The target is a PqqD family protein from Clostridium perfringens.

Target sequence: MVVSKNIYYRFESEINNGTLYIFDIIKQKIIKSNYFSYLIISNIDKNKSYSEIIAIISEVFKDYSKNEIEGLLNQGIEYLKKYEVLE

Starting nanobody, numbered sequentially along the chain: EVQLVESGGGLVKPGGSLRLSCAASGFSIRLYLMAWFRQAPGKEREFVSAIDLLDITQYADSVKGRFTISRDNAKNSLYLQMNSLRAEDTAVYYCARANLAVTDVGVEDVDYWGQGTLVTVSS

Every structure and outcome here is computed, and none comes from a binding measurement.

## Variant 1: position 101

The alanine 101 to valine variant of the binder is predicted to keep its affinity. This CDR3 residue retains its backbone hydrogen bond to target Ser33, and its packing extends from target Tyr79 to Gly76, Leu80 and Tyr83. Losses elsewhere, including the salt bridge from binder Asp104 to target Lys32, may offset the extra packing. The starting design remains the baseline.

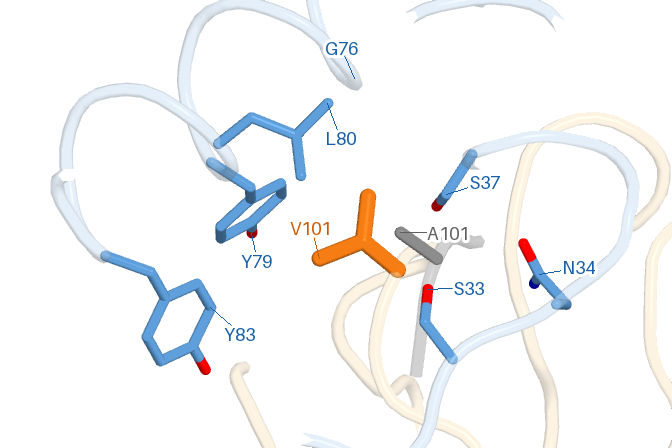
Alanine 101 to valine, with the old side chain gray, the new one orange, and target residues including Ser33, Tyr79 and Tyr83 blue. These views use one predicted model apiece and draw its polar contacts as dashes; the description keeps to bonds found in a majority of the models.

## Variant 2: positions 31, 56, 100 and 101

Mutating leucine 31 to tryptophan, isoleucine 56 to leucine, leucine 100 to valine and alanine 101 to arginine is predicted to destabilize the complex severely. In the baseline, binder Leu31 lies against target Tyr64, Glu68 and Leu72, and binder Ala101 against target Tyr79. Much larger side chains might crowd these sites, but the variant cannot be placed reliably, so the cause stays open. The mutations are dropped.

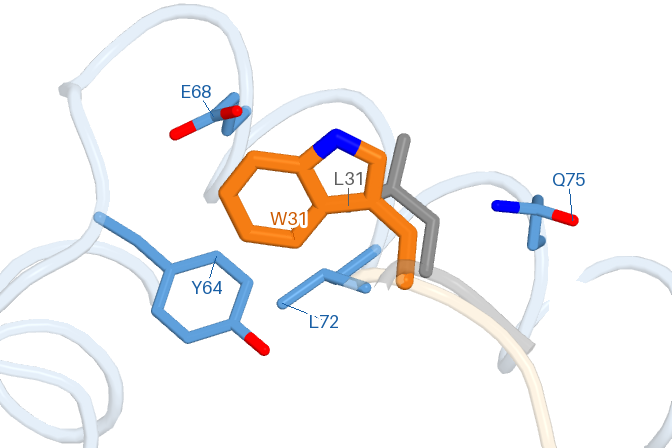
Leucine 31 to tryptophan, laid onto the earlier pose beside target Tyr64, Glu68, Leu72 and Gln75.

## Variant 3: positions 55 and 103

Carrying aspartate 55 to glycine and threonine 103 to valine, the modelled complex appears more stable than the baseline. Binder position 55, in CDR2, has no lasting target contact in either form. In CDR3, Val103 rests on target Lys32 and Ser33, as threonine did. Replacing a hydroxyl with a methyl may suit packing against this strand, though neither mutation is tested alone. Target Gln75 trades a hydrogen bond with binder Tyr32 for one with the backbone of binder Leu100. Both mutations enter the baseline.

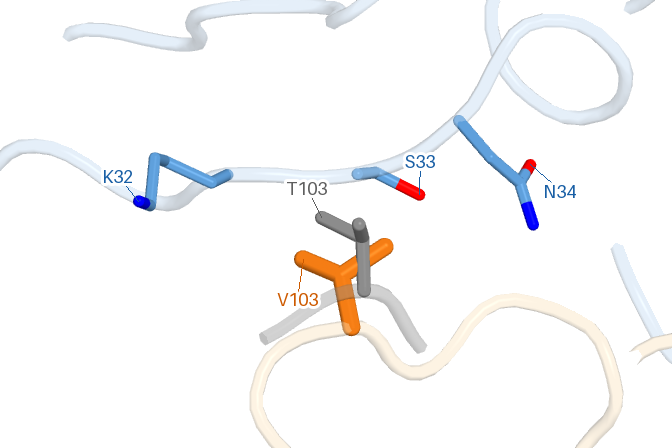
Threonine 103 to valine beside target Lys32, Ser33 and Asn34.

## Variant 4: positions 104 and 109

The variant with aspartate 104 to asparagine and aspartate 109 to arginine, both in CDR3, loses predicted affinity. Binder position 104 exchanges its salt bridge with target Lys32 for a hydrogen bond between backbones. Binder Asp109 only grazes target Tyr83, whereas arginine hydrogen-bonds to it and also meets target Tyr79. The binder shifts and CDR1 loses contacts with target Leu72 and Gln75, which may add to the cost of the missing charge pair. The baseline stands.

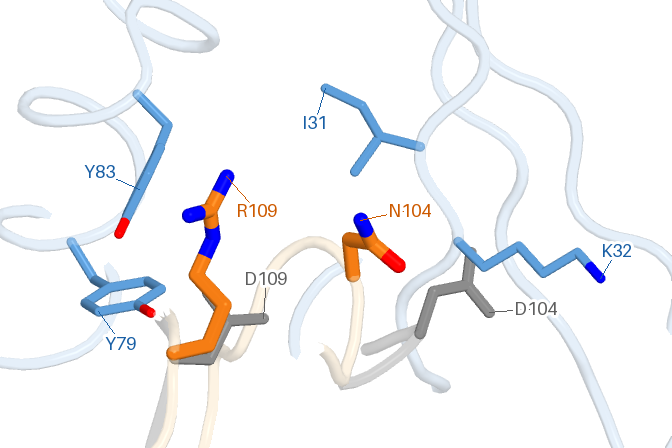
Aspartate 104 to asparagine and aspartate 109 to arginine near target Lys32, Tyr79 and Tyr83, with the old binder laid onto the new pose.

## Variant 5: position 100

Changing leucine 100 to asparagine is predicted to stabilize the complex. This CDR3 residue keeps its backbone hydrogen bonds to target Asn34 and Gln75 and its contact with target Phe36. It no longer touches target Leu72, but its amide adds a hydrogen bond to target Gln75, which plausibly outweighs the lost hydrophobic contact. Asn100 joins the baseline.

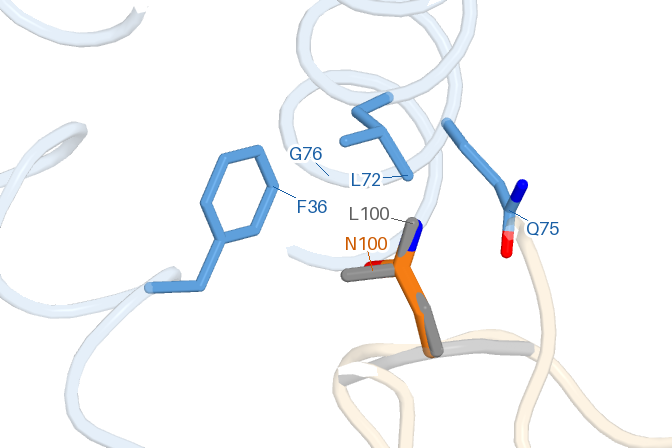
Leucine 100 to asparagine among target Phe36, Leu72, Gln75 and Gly76.

## Variant 6: positions 53, 56, 100 and 103

With leucine 53 to tyrosine, isoleucine 56 to alanine, asparagine 100 to serine and valine 103 to tryptophan, the computed complex appears less stable than the baseline. Binder Tyr53 adds contact with target Leu72, while binder Trp103 reaches the same residues as valine. Binder Ala56 loses hold of target Asn17, and binder Ser100 gives up the hydrogen bonds to target Asn34 and Gln75. These losses may explain the result, but their shares are unknown. Nothing is kept.

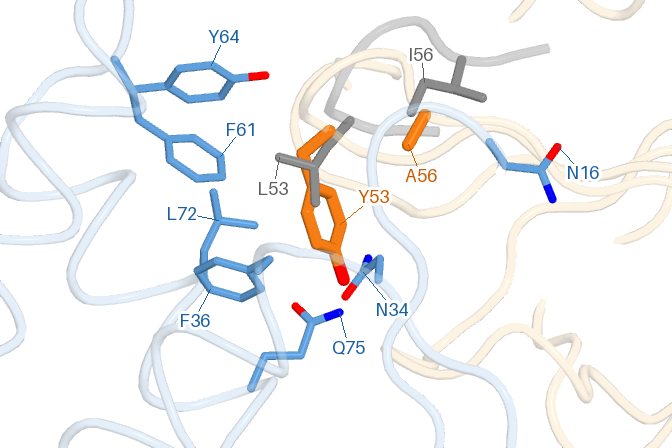
Leucine 53 to tyrosine and isoleucine 56 to alanine, with target residues including Phe36, Phe61, Tyr64 and Leu72.

## Variant 7: positions 30 and 31

The CDR1 variant with arginine 30 to serine and leucine 31 to isoleucine is expected to keep its affinity. Binder Arg30 forms salt bridges with target Asp63 and Glu68. Serine loses these, but hydrogen-bonds to target Glu68 and preserves the backbone bond to target Tyr64. Binder Ile31 keeps leucine's contacts and adds target Gly71. The salt bridges thus seem replaceable, at least in this pairing. The baseline is unchanged.

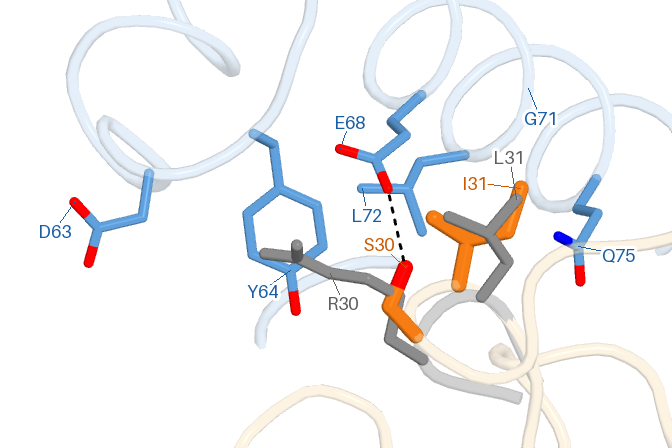
Leucine 31 to isoleucine and arginine 30 to serine near target Asp63, Tyr64, Glu68 and Leu72.

## Variant 8: positions 54, 100, 101 and 109

Combining leucine 54 to isoleucine, asparagine 100 to proline, alanine 101 to leucine and aspartate 109 to leucine leaves predicted stability about the same. Binder Ile54 still meets target Phe61, and binder position 109 stays marginal. Binder Pro100 loses the hydrogen bonds to target Gln75, while binder Leu101 spreads beyond target Tyr79 to Phe36, Ser37, Gly76 and Leu80. Added packing may balance lost polar contacts. None of these mutations is carried forward.

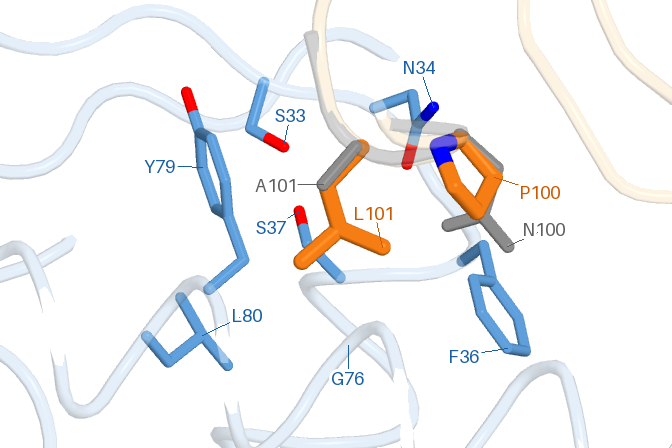
Alanine 101 to leucine and asparagine 100 to proline near target Ser33, Asn34, Phe36 and Tyr79.

## Variant 9: position 30

Carrying arginine 30 to leucine, the modelled complex appears far less stable than the baseline. No dependable binding arrangement emerges, so the new contacts are unknown. Both arginine and the serine of variant 7 offer target Glu68 a polar partner, which leucine cannot. A purely hydrophobic side chain probably suits this acidic patch poorly. Binder Arg30 stays.

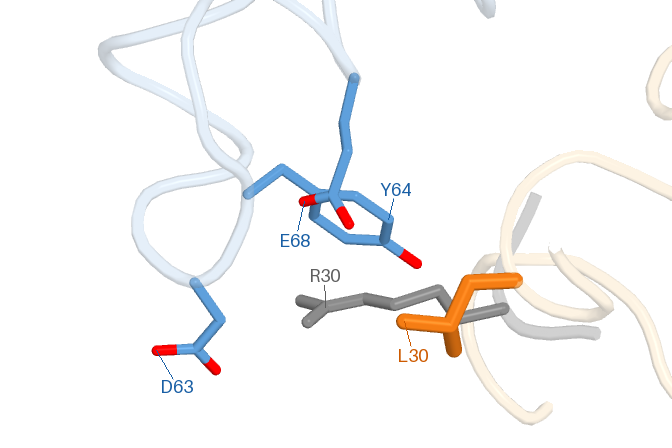
Arginine 30 to leucine with target Asp63, Tyr64 and Glu68.

## Variant 10: positions 31, 101, 102 and 109

The variant with leucine 31 to asparagine, alanine 101 to tyrosine, valine 102 to leucine and aspartate 109 to tryptophan loses predicted affinity. The larger CDR3 residues touch more of the target: Tyr101 adds hydrogen bonds to target Ser37, Leu72 and Gln75, and Leu102 and Trp109 lean on target Tyr83. However, the binder moves, and its Asn31 only skims target Tyr64, Glu68 and Leu72, where leucine sat closely. Bulk in CDR3 may come at the expense of CDR1, though asparagine itself could be responsible. The baseline stands.

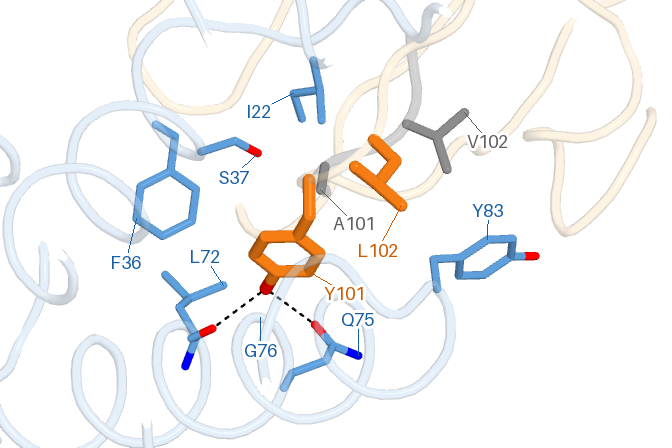
Alanine 101 to tyrosine and valine 102 to leucine near target Phe36, Ser37, Leu72, Gln75 and Tyr83.

## Variant 11: positions 31, 32, 52 and 100

Together, leucine 31 to aspartate, tyrosine 32 to phenylalanine, aspartate 52 to glycine and asparagine 100 to alanine are predicted to stabilize the complex. The contacts do not explain this. Binder Asp31 loses leucine's packing and brings a like charge near target Glu68, while binder Ala100 loses asparagine's side-chain contacts. Both retain their backbone hydrogen bonds to target Gln75, against which binder Phe32 lies as tyrosine did. Binder position 52 gives up a faint contact with target Asn34. All four mutations enter the baseline, with no credit assignable to any one.

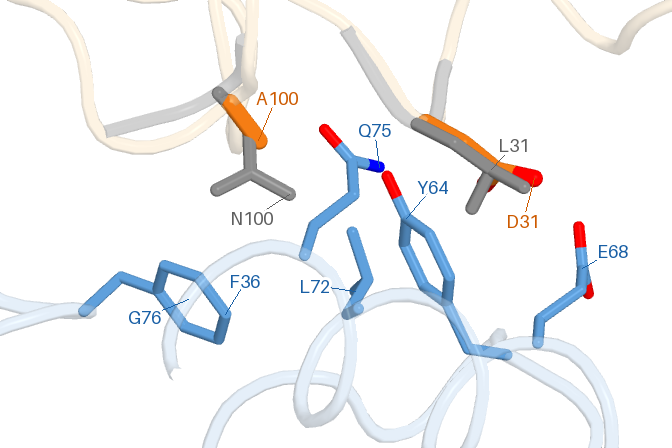
Asparagine 100 to alanine and leucine 31 to aspartate near target Phe36, Tyr64, Glu68 and Gln75.

## Variant 12: position 102

With valine 102 to threonine, the computed complex appears as stable as the baseline. Valine in this CDR3 position rests against target Tyr79, whereas the similarly shaped but polar threonine only brushes target Tyr79 and Asn34. That packing seems to contribute little. The baseline keeps Val102.

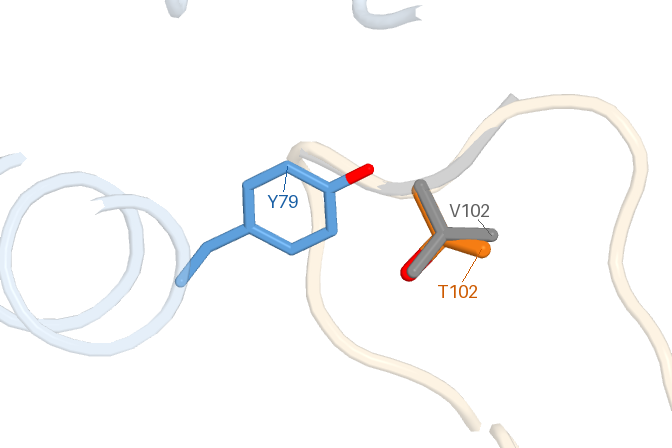
Valine 102 to threonine beside target Tyr79.

## Variant 13: position 109

The aspartate 109 to glutamate variant is predicted to keep its affinity. Either side chain makes only glancing contact with target Tyr83, so a little extra length with the same charge apparently matters little at this edge of the interface. Binder Asp109 stays.

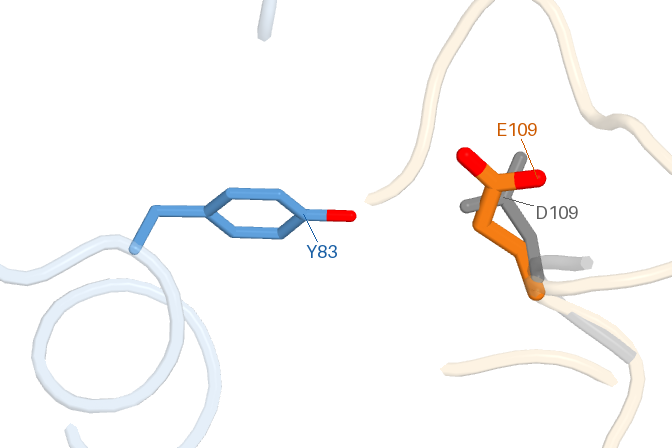
Aspartate 109 to glutamate beside target Tyr83.

## Variant 14: position 109

Mutating aspartate 109 to phenylalanine is predicted to destabilize the complex greatly. The ring settles against target Tyr83, which aspartate hardly reaches, so the contacts do not account for the loss. Removing the charge may not be the whole cause, since leucine is tolerated here among the mutations of variant 8. An aromatic ring might disturb the CDR3 loop. The mutation is dropped.

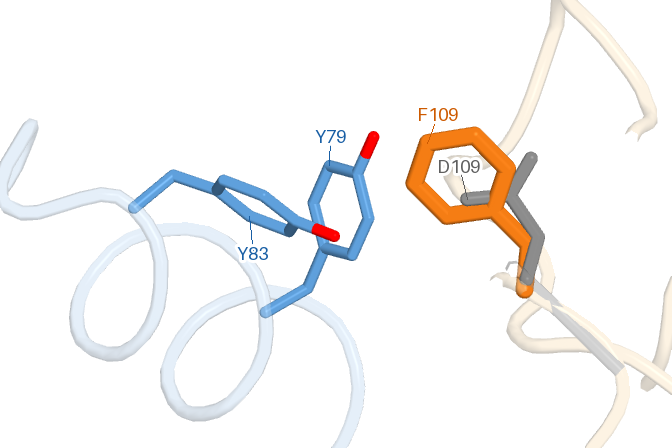
Aspartate 109 to phenylalanine beside target Tyr79 and Tyr83.

## Variant 15: position 104

Carrying aspartate 104 to threonine, the modelled complex appears less stable than the baseline. The salt bridge to target Lys32 gives way to a slight touch. This single mutation agrees with variant 4 in suggesting that a neutral polar side chain does not substitute for the negative charge. Binder Asp104 stays.

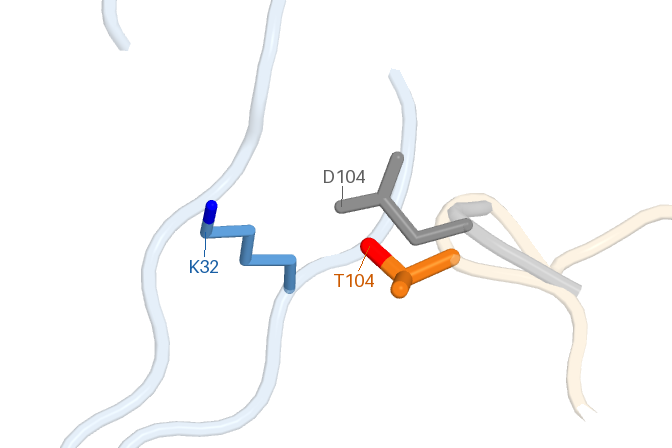
Aspartate 104 to threonine beside target Lys32.

## Variant 16: positions 31 and 99

The variant with aspartate 31 to phenylalanine and asparagine 99 to serine suffers a large loss of predicted affinity. Binder Phe31 removes the like-charge pairing and lies against target Tyr64, Glu68 and Leu72, but loses the backbone hydrogen bond to target Gln75. In CDR3, Ser99 still touches target Tyr79 but lacks asparagine's hydrogen bond to the target Gln75 backbone. A looser hold on that glutamine is a plausible cause, and either mutation could contribute. Neither is kept.

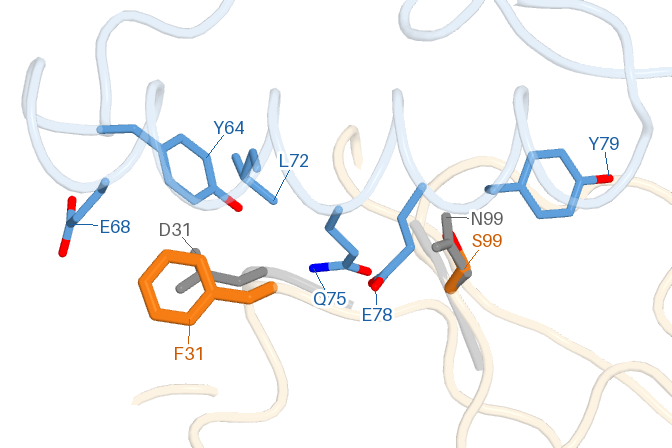
Aspartate 31 to phenylalanine and asparagine 99 to serine near target Tyr64, Glu68, Gln75 and Tyr79.

## Variant 17: position 99

Changing asparagine 99 to aspartate is predicted to destabilize the complex sharply. Contact with target Tyr79 survives, but aspartate cannot donate the hydrogen bond to the backbone of target Gln75. Binder Asp31, Phe32 and Ala100 also lose their contacts with that residue. The amide may therefore organize this whole cluster, and a negative charge near target Glu78 could add to the cost. The baseline keeps Asn99.

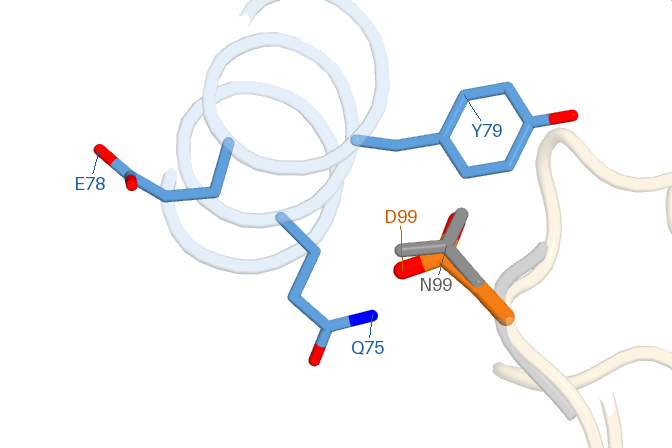
Asparagine 99 to aspartate beside target Gln75, Glu78 and Tyr79.

## The resulting design

The best design is variant 11, which is predicted to bind far better than the start. It carries leucine 31 to aspartate, tyrosine 32 to phenylalanine, aspartate 52 to glycine, aspartate 55 to glycine, leucine 100 to alanine and threonine 103 to valine.

Final sequence: EVQLVESGGGLVKPGGSLRLSCAASGFSIRDFLMAWFRQAPGKEREFVSAIGLLGITQYADSVKGRFTISRDNAKNSLYLQMNSLRAEDTAVYYCARANAAVVDVGVEDVDYWGQGTLVTVSS

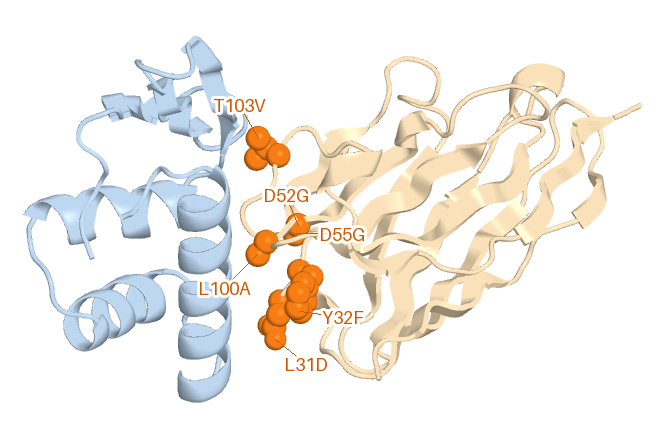
The whole final complex, with the target pale blue, the binder pale orange, and side chains that differ from the start as orange spheres.

## What the predictions favor

The predictions favor a binder that gathers CDR1 and CDR3 around target Gln75, using an amide at binder position 99, an aromatic ring at 32, and backbone hydrogen bonds from 31 and 100. Position 100 needs no large hydrophobic side chain: asparagine improves on leucine, and alanine serves in the best design.

Along target Lys32 to Asn34, the favored binder makes backbone hydrogen bonds from positions 100 and 101, packs with Val103 and supplies a negative charge at 104. Binder position 30 favors a polar partner for target Glu68. In CDR2, hydrophobic Leu53 and Leu54 cover target Phe36, Val60 and Phe61, although neither leucine is tested alone.

Binder position 101 tolerates valine, 102 threonine and 109 glutamate, all without predicted gain. The predictions argue against leucine at 30, aspartate at 99, a neutral residue at 104 and an aromatic ring at 109. Extra packing alone is a poor guide on this target, where keeping the polar contacts around Gln75 and Lys32 appears to matter more.